# Shaping a minibinder for a Streptomycetaceae SMI1/KNR4 family protein

Our target was an SMI1/KNR4 family protein from Streptomycetaceae.

Target sequence: MDAHLTRLFALLGPASGPGAAAEDWQRMEAELGVTLPADLKARTERYAPVRLNGSVHLSNPSTEANGLGPYICETVEAYRDCEFTEENFPGFAEQPAFGGPYGLIPVSGTPHGEHVFLHRGPGDGDWSVVVYAGADEEFHRYPMSFAEWLRRYLDGESVAGPGSAQVVPGPVRIEDLPTRPGAAASTERLGPPR

Starting binder sequence: SELSELIHEVIRLFIEVQGADDDEEREEVFDKLDELAEELEELGSDAAERLRELVEEFVERFRRSSPSYDEDPHRAYLRFWRELKRIRREDRQ

The two are predicted to dock like this:
């Protein structure tokens, strides 16, 4: 098992359902024309949709509310309409597309104007995390897996744009989000002690 | 430019609304957005007027109906962000 994924499970605690089903990943990926990395899937198969530390919102392909498919579709559409230029992509050799087999695929966002994308270009064997930092209006690449990125983010490291480090002391706060439209408000719990 | 600086301020205030956990803090941010809309009215350009209208739409949508943690406020924010970029682009021409 990936060491970062193992660390994430230690931070998030025992599996809590409903987690994503394998066939729902296949259906969503086929419908959207995207491919997503195995570590994202492994994490998402253990947990219902959640918000972590009042910040990162993690959807699920298997739930009617907080569904990852609609999230990706709507976010890609919005980003394609924004007409970004090279000024928004400092340090990138080439401006990537949004969505598609080799584009930026949005998988999370925060209440601080950030969107978190996963990216693997046509000649690139490894995944990267790309964060749009709305306050800076810039995309920042972090050459690491989703599991590593999320672990570092939860550890308070600066991986969501320059100066984004934010230490949240104590166990991870976990909000279990509704899985159906009209369901009761989210419930909150704590992960294990660090 | 002066409008460019106000666009950045709008961005900061939209983010502050999303991150506020306290009704008093949140209301203070909306008061600042109201003041900014008055500043935009004084500028009088077509771009400033469109930004003022966008700010007022944001306030109308969110002042009394806070997005819950059960919703993804970033989609709503992203739509307003898209319009801000259009205003900035058109003004630069």
């Amino acid at each position: 098992m990936d060491a970062h994924l193992t660390r994430l499970f230690a931070l998030l605690g025992p599996a809590s359902g409903p987690g994503a089903a394998a066939e729902d990943w296949q259906r969503m990926e086929a419908e959207l024309g995207v491919t997503l990395p195995a570590d994202l899937k492994a994490r998402t198969e253990r947990y219902a949709p959640v918000r972590l530390n009042g910040s990162v919102h993690l959807s699920n392909p298997s739930t009617e509310a907080n569904g990852l498919g609609p999230y990706i579709c709507e976010t890609v559409e919005a980003y394609r309409d924004c007409e970004f230029t090279e000024e928004n992509f400092p340090g990138f050799a080439e401006q990537p597309a949004f969505g598609g087999p080799y584009g930026l695929i949005p998988v999370s966002g925060t209440p601080h104007g950030e969107h978190v994308f996963l990216h693997r270009g046509p000649g690139d064997g490894d995944w990267s995390v790309v964060v749009y930092a709305g306050a800076d209006e810039e995309f920042h690449r972090y050459p690491m897996s989703f599991a590593e990125w999320l672990r570092r983010y939860l550890d308070g490291e600066s991986v969501a744009g320059p100066g984004s480090a934010q230490v949240v002391p104590g166990p991870v706060r976990i909000e279990d989000l509704p899985t159906r439209p009209g369901a009761a408000a989210s419930t909150e719990r704590l992960g294990p002690p660090r | 430019s002066e409008l460019s600086e106000l666009i950045h301020e709008v961005i900061r205030l939209f983010i502050e609304v999303q991150g506020a956990d306290d009704d008093e803090e949140r209301e203070e941010v909306f008061d600042k957005l109201d003041e900014l809309a008055e500043e935009l009215e004084e500028l009088g350009s077509d771009a400033a007027e469109r930004l003022r209208e966008l700010v007022e739409e944001f306030v109308e949508r969110f002042r009394r109906s806070s997005p819950s943690y059960d919703e993804d406020p970033h989609r709503a924010y992203l739509r307003f962000w898209r319009e801000l970029k259009r205003i900035r682009r058109e003004d630069r021409q």

Every structure here was computed rather than measured, so read each effect on binding as a prediction.

## Helix 4 and the scaffold behind it

We began with K85H, in the binder's fourth helix, and it was predicted to strengthen binding. Lysine had only grazed the target's Cys82, Phe84 and Glu137, whereas histidine settled against Cys82. A compact ring may have suited this target loop better than a long, flexible chain. Helix 4 also gained packing against the target's Tyr71, Thr75 and Glu77, although binder Ile11 lost touch with target Glu137. This design became the parent sequence, the one we built on and compared against.

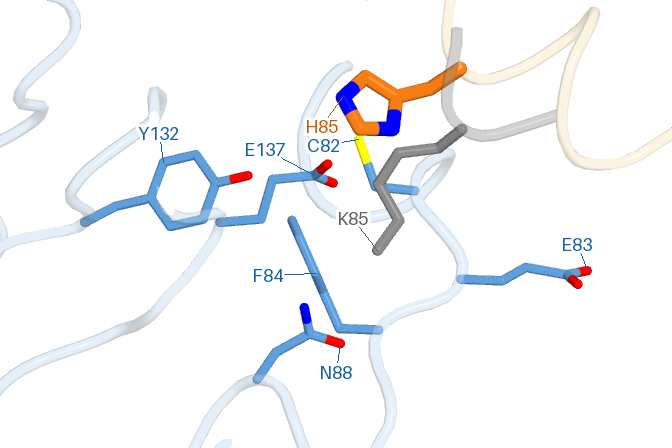
K85H, with the old side chain in gray, the new one in orange, and target residues including Cys82, Phe84 and Glu137 in blue. In every panel, a dashed line is a polar contact in that particular model; the text follows the consensus of the predictions, so the two can differ.

Next came R61I, in helix 3, which was predicted to weaken binding. Neither side chain held a steady contact with the target, and the model even gained interactions elsewhere, so the contacts did not explain the result. The binder kept Arg61.

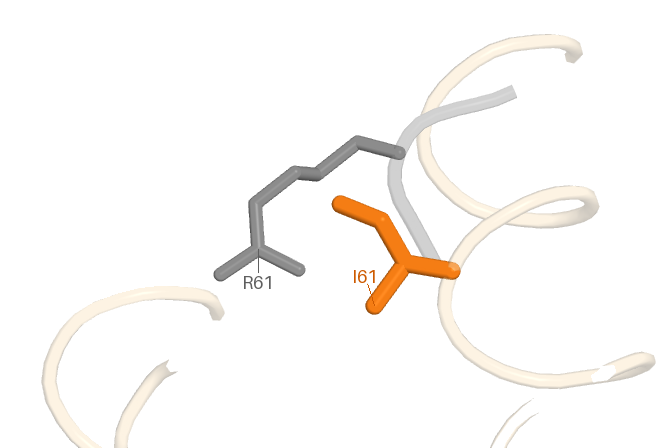
R61I, with no target residue near enough to be drawn.

## Along the target helix and its surroundings

With L78F, binding was predicted to diminish sharply. The binder's leucine had rested against Glu74, Thr75 and Ala78 on a target helix. Phenylalanine kept Ala78 but otherwise reached the target's Tyr79, Cys82 and His115. The binder shifted, its His8 lost a hydrogen bond to target Glu137, and its Ile15 lost some packing. The larger ring probably could not fit without unseating helix 1, and leucine stayed.

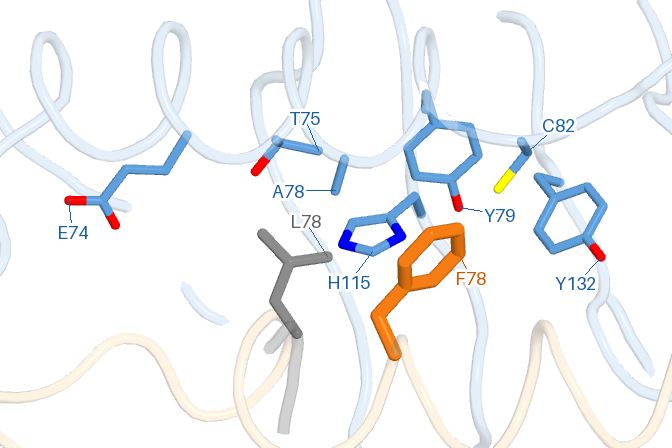
L78F among target Glu74, Thr75, Ala78, Tyr79, Cys82 and His115.

Y69F, in the loop before helix 4, left predicted binding essentially unchanged. Tyrosine had merely brushed target Ala185, and phenylalanine found no lasting partner, so the hydroxyl apparently had little to do in this parent sequence. We kept the tyrosine.

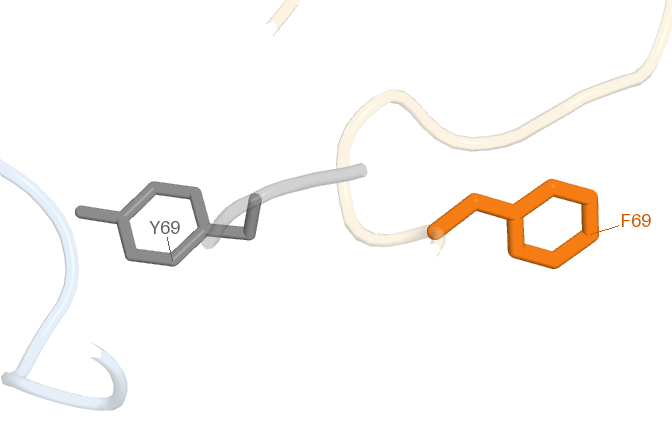
Y69F, with the old binder laid onto the new pose and no target residue close enough to show.

What about R82Y? It was predicted to weaken binding greatly. The binder's arginine had lain against target Ala78 and formed salt bridges with Glu77 and Asp81. Tyrosine went instead to the target's Cys82 and Phe84 and hydrogen-bonded to the backbone of Glu83. Again the binder moved, and again its His8 and Ile15 lost contacts. That displacement may have mattered more than the missing charge. The change was dropped.

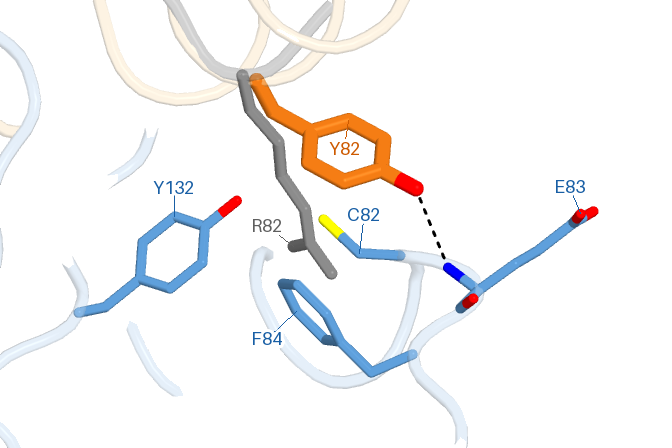
R82Y near target Cys82, Glu83, Phe84 and Tyr132, with the old binder laid onto the new pose.

## Helix 1 and the ends of helix 4

The design I15Q+Q18L+H85F was predicted to diminish binding substantially. Binder Ile15 had nestled against the target's His112, Gly113, Gly134 and Ala135, and glutamine traded that packing for a hydrogen bond to the His112 backbone. Binder Leu18 touched target Pro111 much as glutamine had, while binder Phe85 spread beyond target Cys82 to Phe84, Tyr132 and Gly134. Losing the nonpolar fit at position 15 was a plausible cause, but the changes came together and we could not separate them. None was kept.

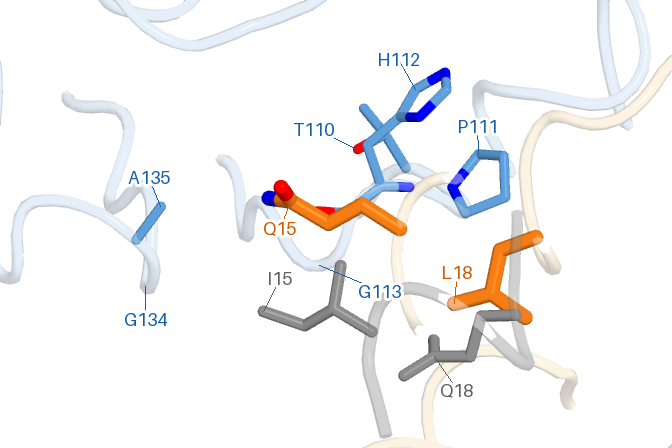
I15Q+Q18L beside target Pro111, His112, Gly113, Gly134 and Ala135.

D72W, near the start of helix 4, was predicted to weaken binding by a wide margin. Aspartate had only skimmed the surface, while tryptophan pressed against the target's His57, Asn66 and Tyr71. But notice what happened to binder Ile15: it came away from target Gly113, Gly134 and Ala135. The new packing seemed to come at the expense of helix 1, and the parent sequence stood.

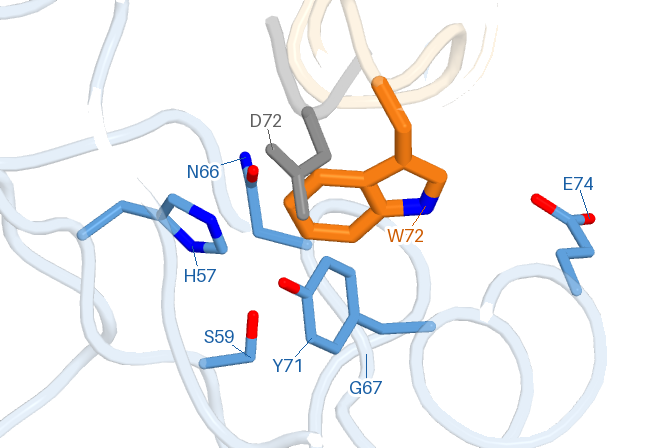
D72W with target His57, Ser59, Asn66 and Tyr71.

## The acidic face of the target helix

For D70N+R82A+R86Y, binding was predicted to diminish severely. Binder Asp70 had no steady partner, but Arg82 had paired with the target's Glu77 and Asp81, and binder Arg86 with Asp81 as well. The variant could not be placed on the target with confidence, so its contacts were unknown. Removing both arginines from an acidic surface may have been too much at once. We set it aside.

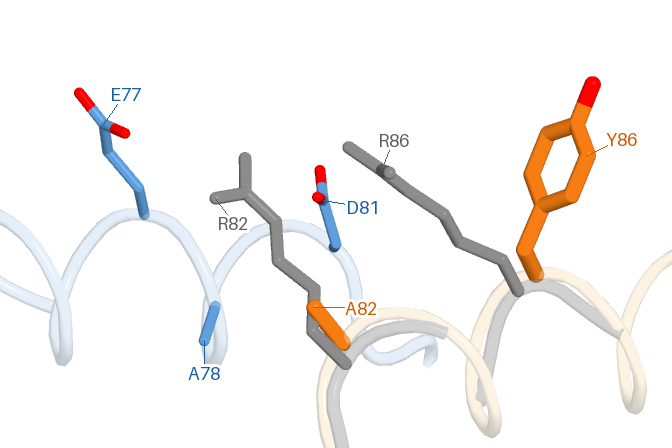
R82A+R86Y near target Glu77, Ala78 and Asp81, with the variant laid onto the earlier design's pose.

D70S+R75F+R82E was also predicted to weaken binding severely, and it too yielded no reliable placement. Phenylalanine could not replace the salt bridge from binder Arg75 to target Glu74, and in the old arrangement binder Glu82 would have faced the target's Glu77 and Asp81. Mismatched charges were a reasonable suspicion, although no change was isolated. The parent sequence still carried only K85H.

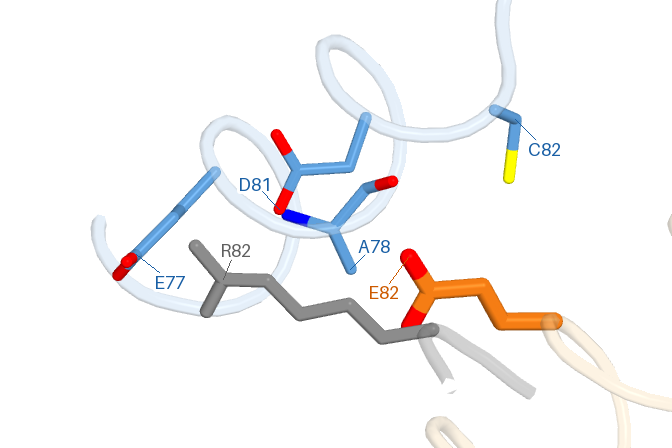
R82E with target Glu77, Ala78, Asp81 and Cys82.

## Where the target helix meets its loop

Then came W81M, which was predicted to boost binding. The binder's tryptophan had leaned on target Tyr132, whereas methionine lay against Tyr79 and Cys82. The binder shifted, and this time helix 1 gained: His8 hydrogen-bonded to the backbone of target Ala135 and touched Asp136, while binder Ile11 returned to target Glu137. In exchange, binder Gln18 left target Pro111, and binder Arg82 left target Glu77. A slimmer, more flexible side chain may have let both helices seat together. W81M joined the parent sequence.

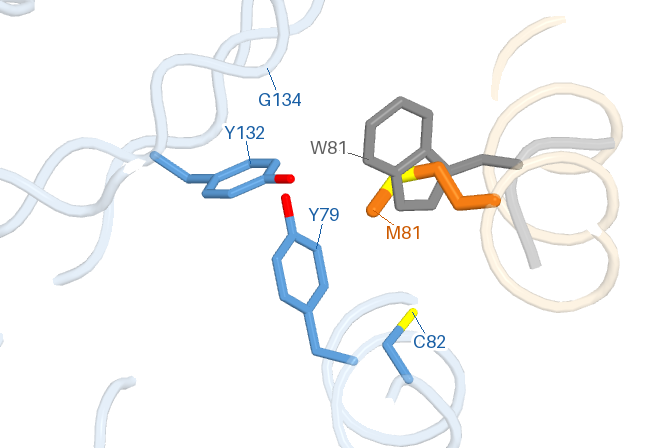
W81M among target Tyr79, Cys82, Tyr132 and Gly134.

On that background, R50E+R82V+R89A was predicted to diminish binding. Binder position 50 had no steady contact either way, and Ala89 still touched target Glu83. Binder Val82 kept target Ala78 but gave up the packing and salt bridge with Asp81. Nearby, binder His74 lost its hydrogen bond to target His115, and binder Leu78 lost some packing. Making the binder more negative against an acidic target might have contributed, but no single change could be blamed. All three arginines stayed.

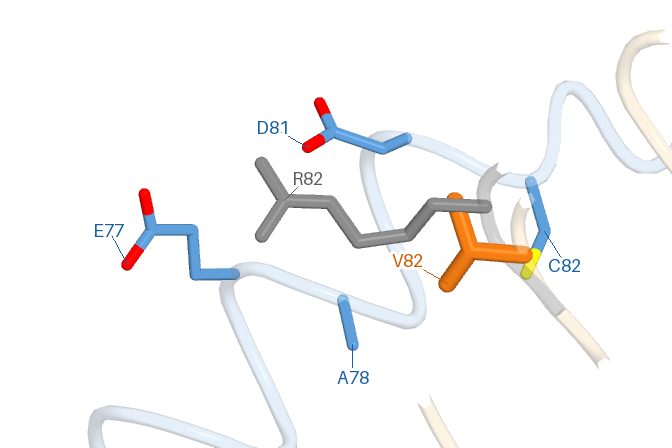
R82V facing target Glu77, Ala78, Asp81 and Cys82.

## The target loops around Pro111 and Ala135

R12K+R26L+P73T was predicted to strengthen binding. Binder position 12 only grazed target Ala135 before and after, and positions 26 and 73 held no steady contact, so their own contacts offered no explanation. Elsewhere, though, binder Gln18 regained target Pro111, and binder Tyr69 gained a backbone hydrogen bond to target Arg51 and packing against His57. Replacing the proline might have let the nearby loop settle, but that change was never tested alone. All three were carried forward.

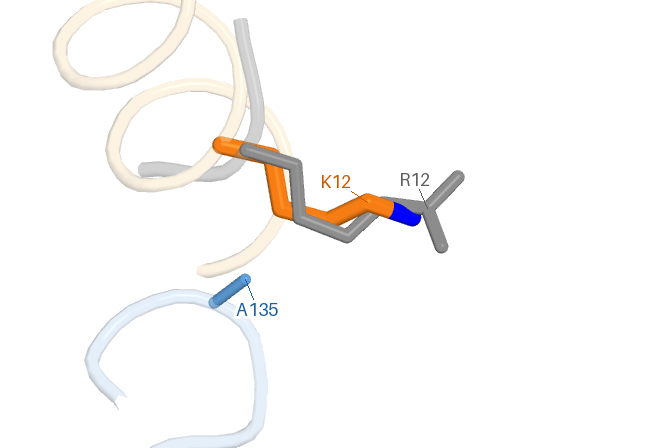
R12K next to target Ala135.

With I15Y, binding was predicted to weaken. Tyrosine kept isoleucine's contacts with the target's His112, Gly134 and Ala135, lost Gly113, and added a hydrogen bond to Glu114. Meanwhile, binder His8 let go of target Ala135 and Asp136, and binder Tyr69 lost its bond to target Arg51. This glycine-lined patch seemed to favor a more compact, nonpolar side chain, and isoleucine remained.

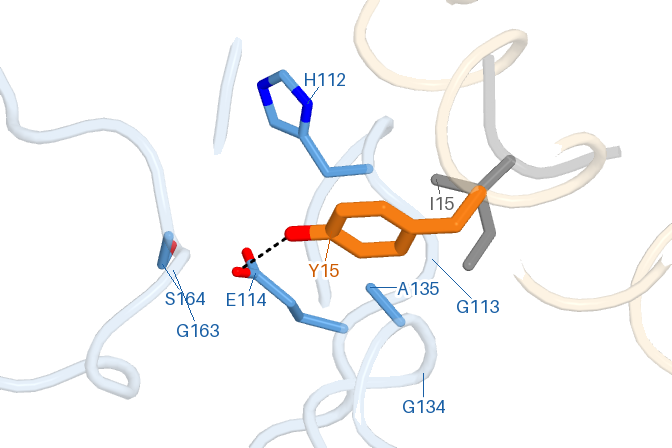
I15Y among target His112, Gly113, Glu114, Gly134 and Ala135.

## Around target Asp81 and across the interface

R86Y made no appreciable difference to predicted binding. The binder's arginine had formed a salt bridge with target Asp81, and tyrosine made no lasting contact. That bridge was apparently dispensable, perhaps because binder Arg82 also paired with Asp81. The change was not adopted.

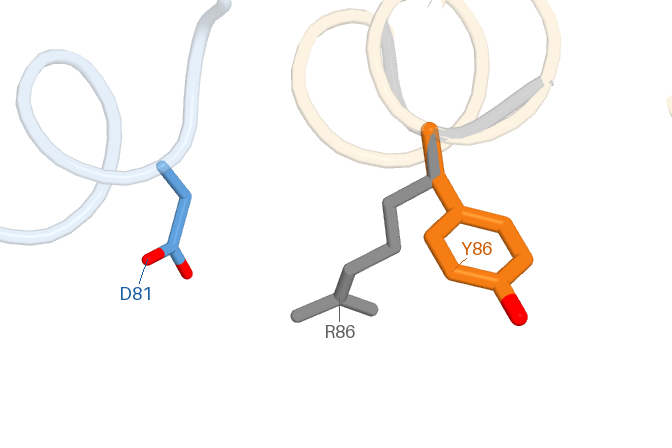
R86Y beside target Asp81.

Y69Q+H85R+R89Y was predicted to diminish binding greatly. By now binder Tyr69 lay against the target's His57, Gly109, Thr110 and Pro111, with hydrogen bonds to Arg51 and the Thr110 backbone, and glutamine held none of this. Binder Arg85 touched target Asp81 and Cys82 but lacked histidine's contact with Phe84 and its bond to the Glu83 backbone. Binder Tyr89 stayed on target Glu83 without arginine's bond to the Asp81 backbone. The binder also shifted, and its His8 lost contacts. Any of these losses could have contributed, and we kept the parent sequence.

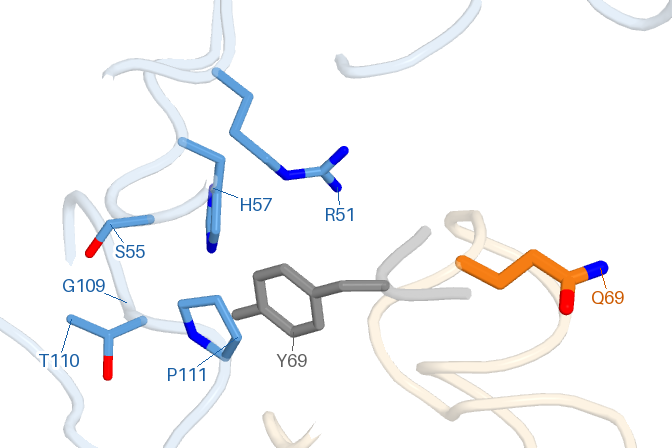
Y69Q with target Arg51, His57, Gly109, Thr110 and Pro111.

For I11L+D34R+R82V, predicted binding stayed about level. Binder Leu11 touched target Glu137 as isoleucine had, and binder position 34 remained without a steady partner. Binder Val82 lost the salt bridge but still lay against the target's Ala78 and Asp81. So arginine was not indispensable there, although the added positive charge of D34R may have compensated. These changes were not carried forward.

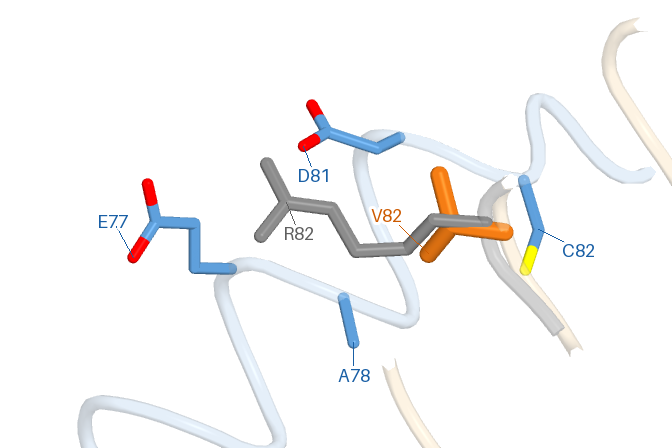
R82V alongside target Glu77, Ala78, Asp81 and Cys82.

## The whole interface

The best design overall was R12K+R26L+P73T+W81M+K85H, which was predicted to bind far more strongly than the starting binder, through a confidently modelled interface.

Final binder sequence: SELSELIHEVIKLFIEVQGADDDEELEEVFDKLDELAEELEELGSDAAERLRELVEEFVERFRRSSPSYDEDTHRAYLRFMRELHRIRREDRQ

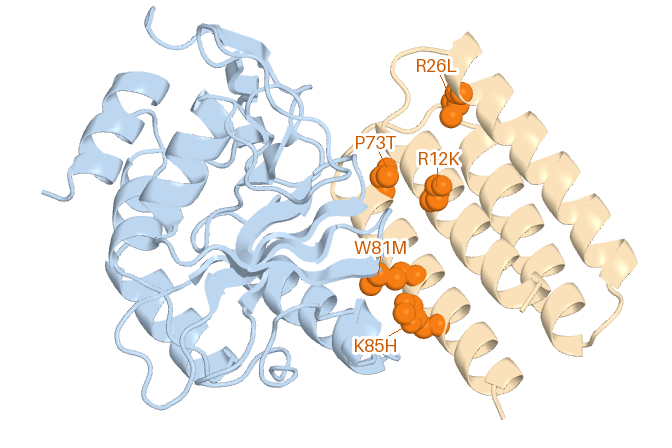
The final complex, with the target in pale blue, the binder in pale orange, and the side chains that differ from the start as orange spheres.

So what did this target want? The predictions favored a binder that seated helices 1 and 4 together. On helix 1, that meant His8 hydrogen-bonding to target Ala135 and Glu137, an aliphatic residue at 11, and compact, nonpolar Ile15 against the target's Gly113 and Gly134. In the binder's loop, Tyr69 supplied packing and hydrogen bonds once it lay against the target.

On helix 4, the predictions favored moderately sized hydrophobic residues, Leu78 and Met81, flanked by His74 bonding to target His115 and by binder His85 on the target loop from Cys82 to Phe84. Around them, binder arginines 75, 82, 86 and 88 met the target's acidic Glu74, Asp81 and Glu137, although the bridge from 82 or 86 could be spared in some designs.

The predictions disfavored new aromatic bulk at binder positions 15, 72, 78 and 82, and designs that removed several arginines at once. Above all, they favored changes that let the whole interface fit, since a new local contact repeatedly came with a loosened helix 1.